# Antibody mutations against a DUF424 domain-containing protein

The target was a DUF424 domain-containing protein from Nitrososphaeria.

Target sequence: MNQNKIFALRKIKYQETTMINICDIELLDKEINKGDFIIQISKNYFLEEEIDEREAITMLKSSSVLNLVGNRIVKLALELRLAKENSIKVIDNIPFLMIFRFVGNY

Starting antibody Fv, with the heavy chain (HC) and light chain (LC) each numbered sequentially: VH: QVQLQESGPGLVKPSQTLSLTCSFSGFSLSTDLVGVGWIRQPSGKGLEWLAYIYGKNFIIYNPSLKSRLTISKDTSKNQVSLKITSVTAADTAVYFCARTKEDVFAYWGQGTLVTVSS VL: DIQMTQSTSSLSASVGDRVTITCRASQRIYNMLAWYQQKPGKAVKLLIYYASNLHSGVPSRFSGSGSGTDYTLTISSLQQEDFATYFCQQGLSVPVTFGQGTKLEIK

Predicted complex (target, then binder):
């Protein structure tokens, strides 16, 4: 298990729900092309703290709403069986995965 | 136990499609949550990563070659295939397949030479 | 893209020598670094992953170190079978990239 801080994390609280945004650290502020549009993987949406793999696993297992961007974090979610491969959307060679979990599910 | 072996045409003419097959044993792509990647090496030169497929359909290509590459798998045969379209002399290389986990290639095949020549 | 640079393309050494091979990344790679050994006509072998972890079955004379952008592979007492080409590889971002290689030759 890699102990380096290789993920960016931001928690967004909305009433009783916490949305967890995690991306691979090297993607911060990267611009993504979707057809004629440019989308940025913004620090404002993803970076509140840097975390390691152990911390990322904890967040993945304990969160109801996950917004995941990047090869490493998406593979980790698949390894934990939190989503299936057909739920992944690839834009400009970057995988995006949203996971919604309710009590006793997923 | 983990073994990989590449097979290919040996010789391909310019502008044609190069097709390669990686046959493997000792692991399962879906069951073991690992991937198979393709790496090539032109004579006397460094290694160039081409693509990998992880699990069922999680595929990532080298962006510089993406328009010419197709990676796929045959679940019934424990095989991964790579196609490279519109080949030129620059595609002459030894082609390796390797099992990957966490972006590390722990087990490699011995490689197969492909020559692009008129 | 992250460029991996091995500043020494070839290195001459004798059996028993301590050998150090260096690798520099064009940006910080968070120890997402592997070392490989290649001999002509043979399958490539993984030696080190995550900068310092010895792969199963690799002799303990091999070690890896470094952080940030600067990484090293060390062979503490060179053996006859260690004459080969050594590559580093970053695993942080796509495209996966390799160093150009350092050929270790008998003196």
């Amino acid at each position: 298990m890699n102990q380096n801080k290789i993920f960016a994390l931001r928690k967004i609280k909305y009433q009783e729900t916490t949305m967890i945004n995690i991306c691979d650290i090297e993607l911060l502020d990267k611009e993504i092309n979707k057809g004629d549009f440019i989308i940025q993987i913004s620090k404002n949406y993803f970076l509140e703290e840097e975390i390691d793999e152990r911390e990322a696993i904890t967040m993945l297992k304990s969160s109801s709403v996950l917004n995941l961007v990047g090869n490493r974090i998406v593979k980790l979610a698949l390894e934990l069986r939190l989503a299936k491969e057909n739920s992944i959307k690839v834009i400009d060679n970057i995988p995006f995965l949203m996971i919604f979990r309710f009590v006793g599910n997923y | 136990q983990v073994q990989l072996q590449e097979s290919g045409p040996g010789l391909v003419k310019p502008s044609q499609t190069l097709s390669l097959t990686c046959s493997f044993s000792g692991f399962s792509l879906s069951t073991d949550l690992v991937g198979v990647g393709w790496i090539r090496q032109p004579s006397g030169k460094g290694l160039e990563w081409l693509a990998y497929i992880y699990g069922k359909n999680f595929i990532i290509y080298n962006p510089s070659l993406k328009s010419r590459l197709t990676i796929s798998k045959d679940t019934s045969k424990n095989q991964v295939s790579l196609k490279i379209t519109s080949v030129t002399a620059a595609d002459t290389a030894v082609y390796f397949c390797a099992r990957t986990k966490e972006d590390v290639f722990a087990y490699w095949g011995q490689g197969t030479l492909v020559t692009v020549s008129s | 893209d992250i460029q991996m640079t091995q500043s020494t393309s070839s290195l001459s050494a004798s059996v028993g020598d301590r050998v150090t091979i260096t690798c520099r990344a064009s940006q910080r790679i968070y120890n997402m670094l592997a070392w490989y050994q290649q001999k002509p006509g043979k399958a490539v072998k993984l030696l080190i992953y995550y900068a310092s972890n010895l792969h199963s079955g690799v002799p303990s004379r091999f070690s890896g170190s470094g952080s940030g952008t600067d990484y090293t592979l060390t062979i503490s007492s060179l053996q006859q079978e260690d004459f080969a080409t050594y590559f580093c590889q970053q695993g942080l971002s796509v495209p996966v990239t390799f160093g150009q290689g350092t050929k270790l030759e008998i003196k």

Every structure and outcome described here came from a model's prediction, not from an experiment.

## Candidate 1: HC Y54K

HC Y54K, in CDR-H2, was predicted to diminish binding. The tyrosine had rested against K75 and L78 of a target helix and hydrogen-bonded to its E79, whereas the lysine variant could not be placed reliably. Losing the ring and bringing a positive charge near target K75 may have outweighed any attraction to E79. The starting design remained the parent sequence, the best so far and the base for the next mutation.

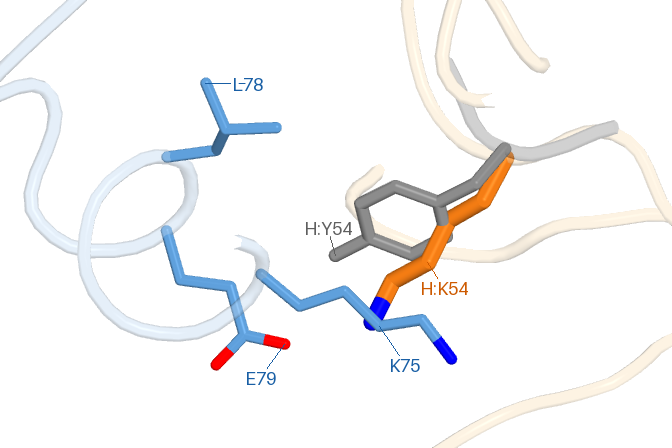
HC Y54K overlaid on the parent's pose, with the old side chain in gray, the new one in orange, and target K75, L78 and E79 in blue. The close-ups each come from a single predicted structure, whose polar contacts are dashed; a bond that most other predictions lack is treated as absent in the text.

## Candidate 2: HC I60F

HC I60F was expected to hurt and was not kept. In the parent, this CDR-H2 isoleucine lay against target N71. The mutant's binding geometry was uncertain, but a rigid phenyl ring may have needed more room than the site offered.

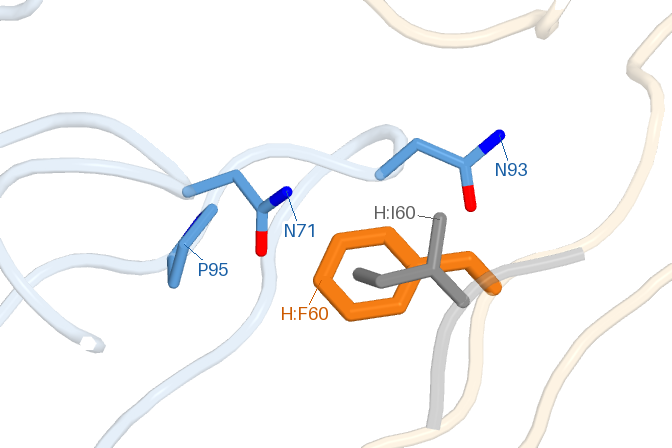
HC I60F with target N71, N93 and P95.

## Candidate 3: LC S93K

The predicted effect of LC S93K, in CDR-L3, was negative, so serine stayed. It had sat against target E26, where a lysine might seem a natural salt-bridge partner. No dependable structure emerged to support that pairing, and the long side chain may simply have fitted poorly where a short one had nestled.

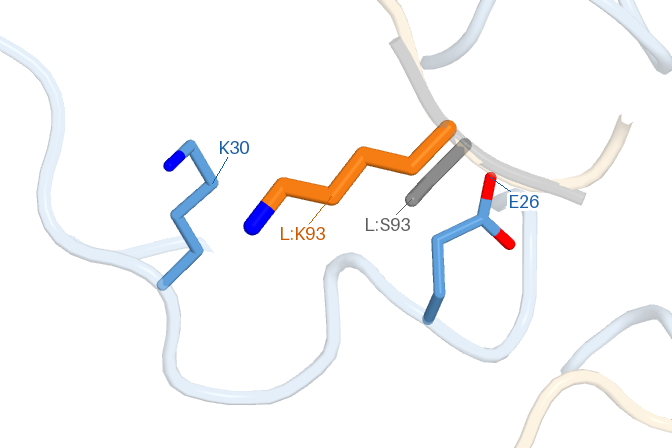
LC S93K with target E26 and K30.

## Candidate 4: LC M32R

LC M32R was predicted to be harmful and was dropped. The CDR-L1 methionine had only grazed target N2 and R72, and the arginine's position could not be established. Repulsion from target R72 was one possible cause, as was the cost of partly burying a charge.

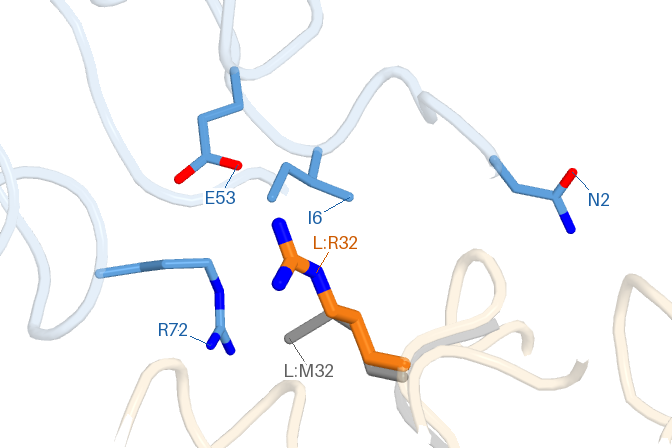
LC M32R with target N2, I6, E53 and R72.

## Candidate 5: LC N31Y

Also in CDR-L1, LC N31Y was expected to hurt binding, leaving the parent sequence unchanged. The asparagine had leaned on N4, in a loop near the target's N-terminus. With no trustworthy placement for the mutant, crowding by the larger ring was only a plausible explanation.

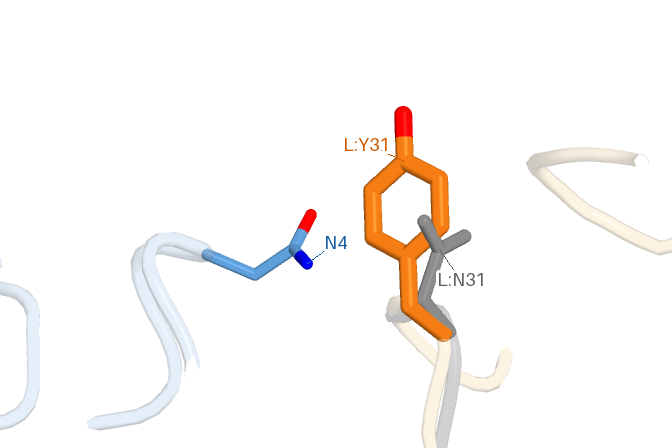
LC N31Y overlaid on the parent's pose, with target N4.

## Candidate 6: LC V96W

LC V96W, in CDR-L3, was predicted to boost binding greatly, and this candidate became the parent sequence. Neither valine nor tryptophan made a consistent contact with the target. Elsewhere, HC F58 gained packing against target N71, and HC E102 was no longer close to the similarly charged target E53.

Direct contacts therefore did not explain the gain. This part of CDR-L3 usually lies where the two variable domains meet, so the large ring may have filled space there and settled the binding loops into a better arrangement.

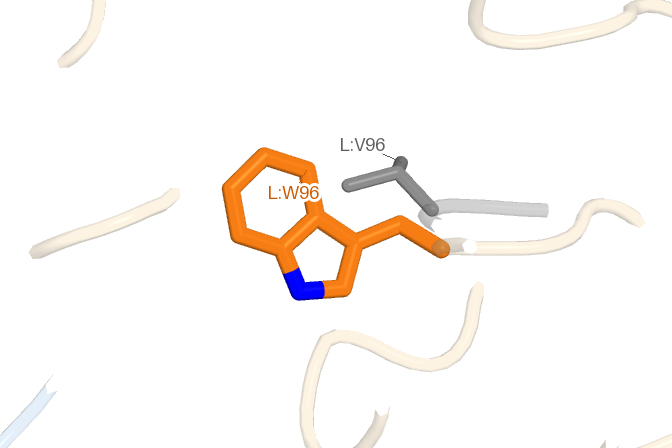
LC V96W, with no target residue near enough to be drawn.

## Candidate 7: LC V94I

LC V94I was predicted to be harmless but offered no advantage, and it was not adopted. The CDR-L3 valine had brushed target N71 and N93, while isoleucine brushed only N93. An extra methyl group apparently mattered little at such a loose contact.

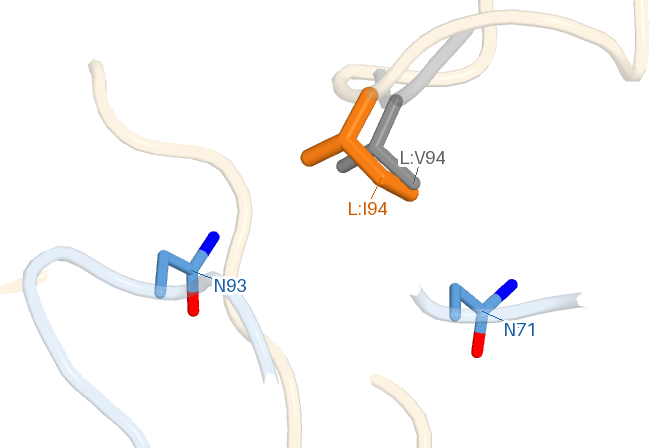
LC V94I with target N71 and N93.

## Candidate 8: HC I60V

For HC I60V the predicted effect was neutral, and isoleucine stayed. Its packing against target N71 gave way to faint contacts between valine and target N71 and N93. Together with HC I60F, this suggested that the site tolerated a smaller branched side chain more readily than an aromatic one.

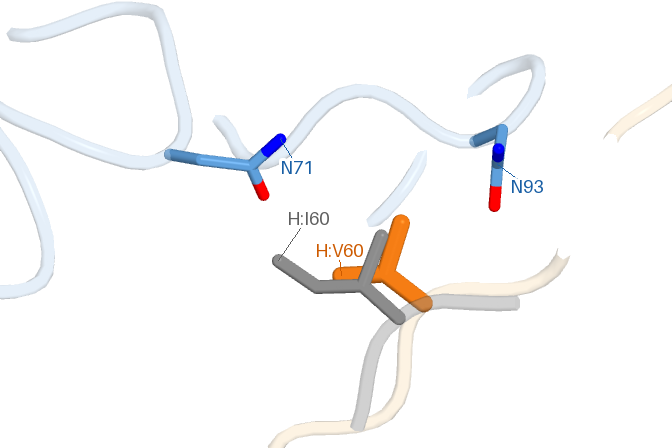
HC I60V with target N71 and N93.

## Candidate 9: LC N31S

LC N31S was expected neither to help nor to hurt, and the parent was retained. Where asparagine had pressed against target N4, serine only skimmed N2 and N4. Given the earlier tyrosine result, modest size seemed more important here than close packing.

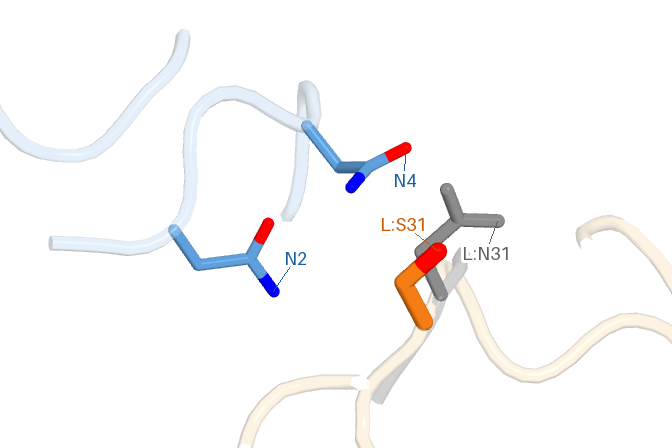
LC N31S with target N2 and N4.

## Candidate 10: LC Y50I

Predicted binding was essentially unchanged by LC Y50I, in CDR-L2, which was not carried forward. The parent's tyrosine lay against target M1 and N2. Isoleucine kept only the N2 contact, while LC M32 gained packing against target R72. These shifts may have offset each other, or the contact with the very end of the target chain may have been worth little.

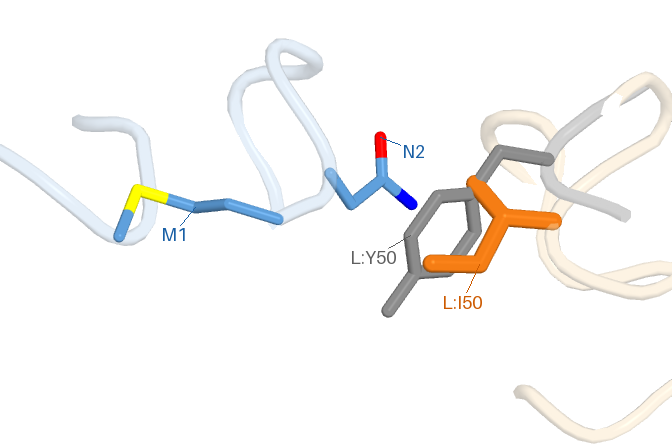
LC Y50I with target M1 and N2.

## Candidate 11: LC L92Y

LC L92Y was predicted to diminish binding sharply and was rejected. The CDR-L3 leucine had fitted against target E26 and made a backbone hydrogen bond with target R72. The tyrosine variant had no reliable bound arrangement. A backbone bond depends on the loop's position, so a ring too large for the site could have disrupted both interactions at once.

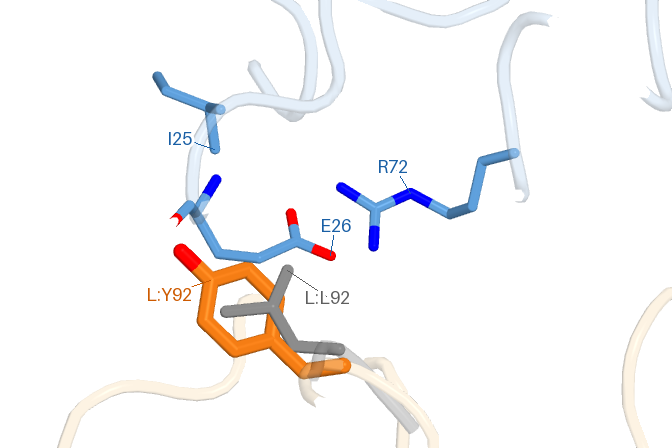
LC L92Y with target I25, E26 and R72.

## Candidate 12: HC L33F

In CDR-H1, HC L33F was predicted to be harmless, though not helpful enough to replace the parent. Phenylalanine preserved leucine's contact with target E79 and also reached target R81. There was evidently room for a ring, but extra hydrophobic surface against charged residues may have offered little.

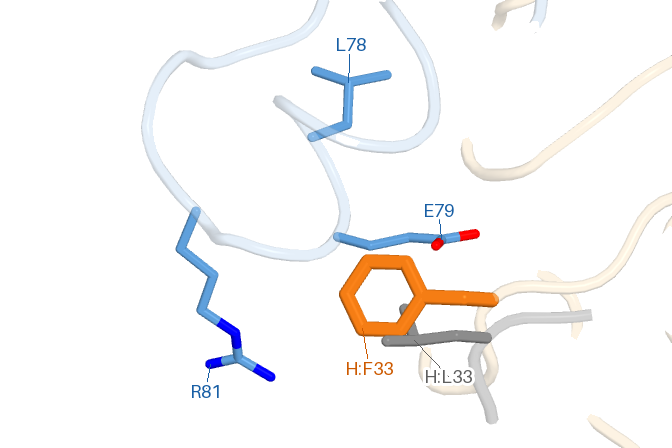
HC L33F with target L78, E79 and R81.

## Candidate 13: HC D103Y

The predicted effect of HC D103Y was strongly negative, and aspartate was retained. This CDR-H3 residue had formed a salt bridge with target K75, which an uncharged tyrosine could not reproduce. The mutant complex was too uncertain to interpret, so the lost charge pair was a likely cause, with added bulk possibly contributing.

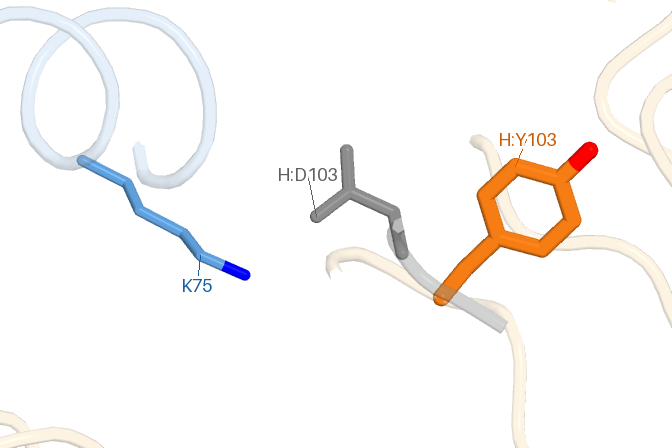
HC D103Y overlaid on the parent's pose, with target K75.

## Candidate 14: HC F58W

HC F58W, in CDR-H2, was expected to make little difference and was set aside. Phenylalanine had contacted target N71, K75, I88 and P95. Tryptophan kept these, reached target V74 and L78, and added a backbone hydrogen bond with target E85.

However, HC Y54 lost its hydrogen bond to target E79, and HC I60 lost its packing against target N71. The larger ring seemed to gain contacts at its neighbors' expense.

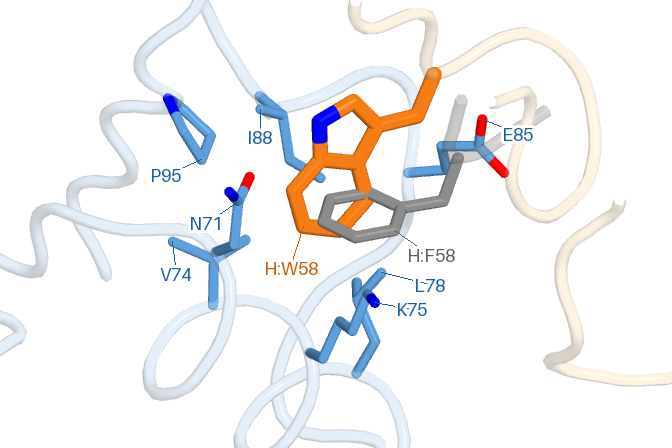
HC F58W with target N71, V74, K75, L78, E85, I88 and P95.

## Candidate 15: LC V94Y

LC V94Y was predicted to be harmful, so valine stayed. Tyrosine packed against target N71, which valine had only grazed along with N93, and HC K66 gained a hydrogen bond to target N93. These contacts did not account for the outcome: an interface could look richer and still fare worse.

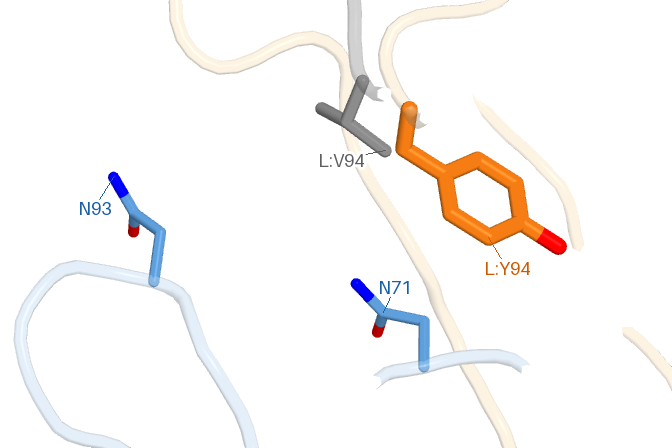
LC V94Y with target N71 and N93.

## Candidate 16: HC K56R

HC K56R had a neutral predicted effect and was not taken up. At this CDR-H2 position, arginine kept the backbone hydrogen bond with target E85 but lost lysine's packing against that residue. Preserving the bond and the positive charge was probably sufficient.

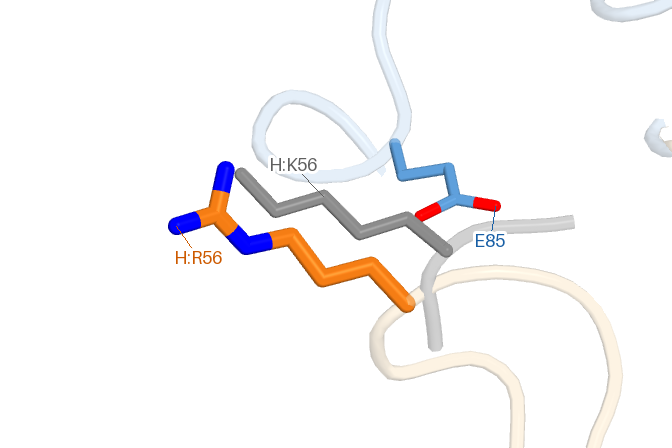
HC K56R with target E85.

## Candidate 17: HC F58M

HC F58M was expected to help, and it joined LC V96W in the parent sequence. Methionine held on to target K75, I88 and P95 but gave up phenylalanine's contact with N71. Nearby, HC L33 and HC Y54 both gained packing against target L78 relative to the parent, while HC N57 lost its backbone hydrogen bond with target E85.

A flexible, unbranched side chain may have followed this largely hydrophobic patch while letting its neighbors approach more closely. That reading also fitted the tryptophan variant, whose extra reach had brought no net benefit.

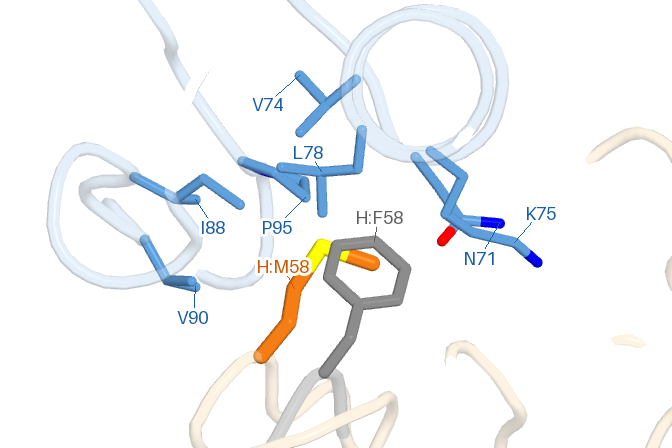
HC F58M with target N71, V74, K75, L78, I88, V90 and P95.

## The final design: LC V96W and HC F58M

The best design overall carried LC V96W and HC F58M. It was predicted to bind far better than the starting design, and its interface was modelled with moderate confidence.

Final sequence: VH: QVQLQESGPGLVKPSQTLSLTCSFSGFSLSTDLVGVGWIRQPSGKGLEWLAYIYGKNMIIYNPSLKSRLTISKDTSKNQVSLKITSVTAADTAVYFCARTKEDVFAYWGQGTLVTVSS VL: DIQMTQSTSSLSASVGDRVTITCRASQRIYNMLAWYQQKPGKAVKLLIYYASNLHSGVPSRFSGSGSGTDYTLTISSLQQEDFATYFCQQGLSVPWTFGQGTKLEIK

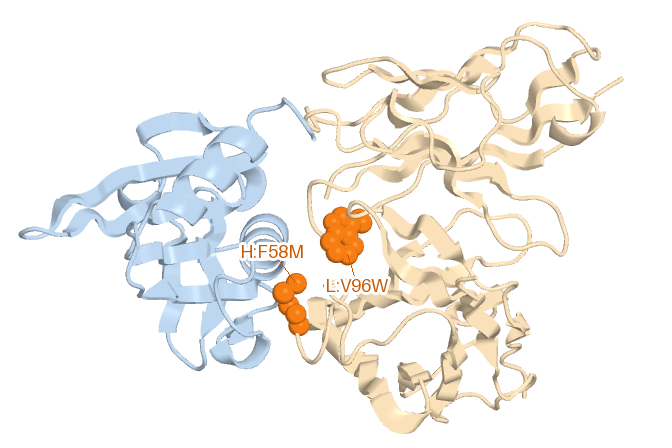
The whole final complex, with the target in pale blue, the binder in pale orange, and the side chains changed by LC V96W and HC F58M as orange spheres.

## What this target wanted from a binder

The predictions favored a heavy chain organized around target K75. HC D103 supplied the opposite charge, HC Y52 made a hydrogen bond, and HC Y54 laid an aromatic ring against target K75 and L78. At HC 58, facing target K75, I88 and P95, flexible methionine was preferred to either aromatic residue. HC 60 suited a branched aliphatic side chain, and backbone hydrogen bonds linked HC K56 to target E85 and HC Y61 to target N93.

On the light chain, the favored arrangement kept leucine at LC 92 and serine at LC 93 against target E26, with a small polar residue at LC 31. LC Y30 covered the target's N-terminal segment and I25, although no mutation tested its importance. Tryptophan was strongly preferred to valine at LC 96, apparently through an indirect effect.

The predictions argued against aromatic replacements at HC 60, HC 103, LC 31, LC 92 and LC 94, most strongly at HC 103 and LC 92. They also disfavored the positively charged residues tried at HC 54, LC 32 and LC 93, even with acidic target residues nearby. Overall, they favored keeping the salt bridge and matching each side chain to its space over simply adding contacts.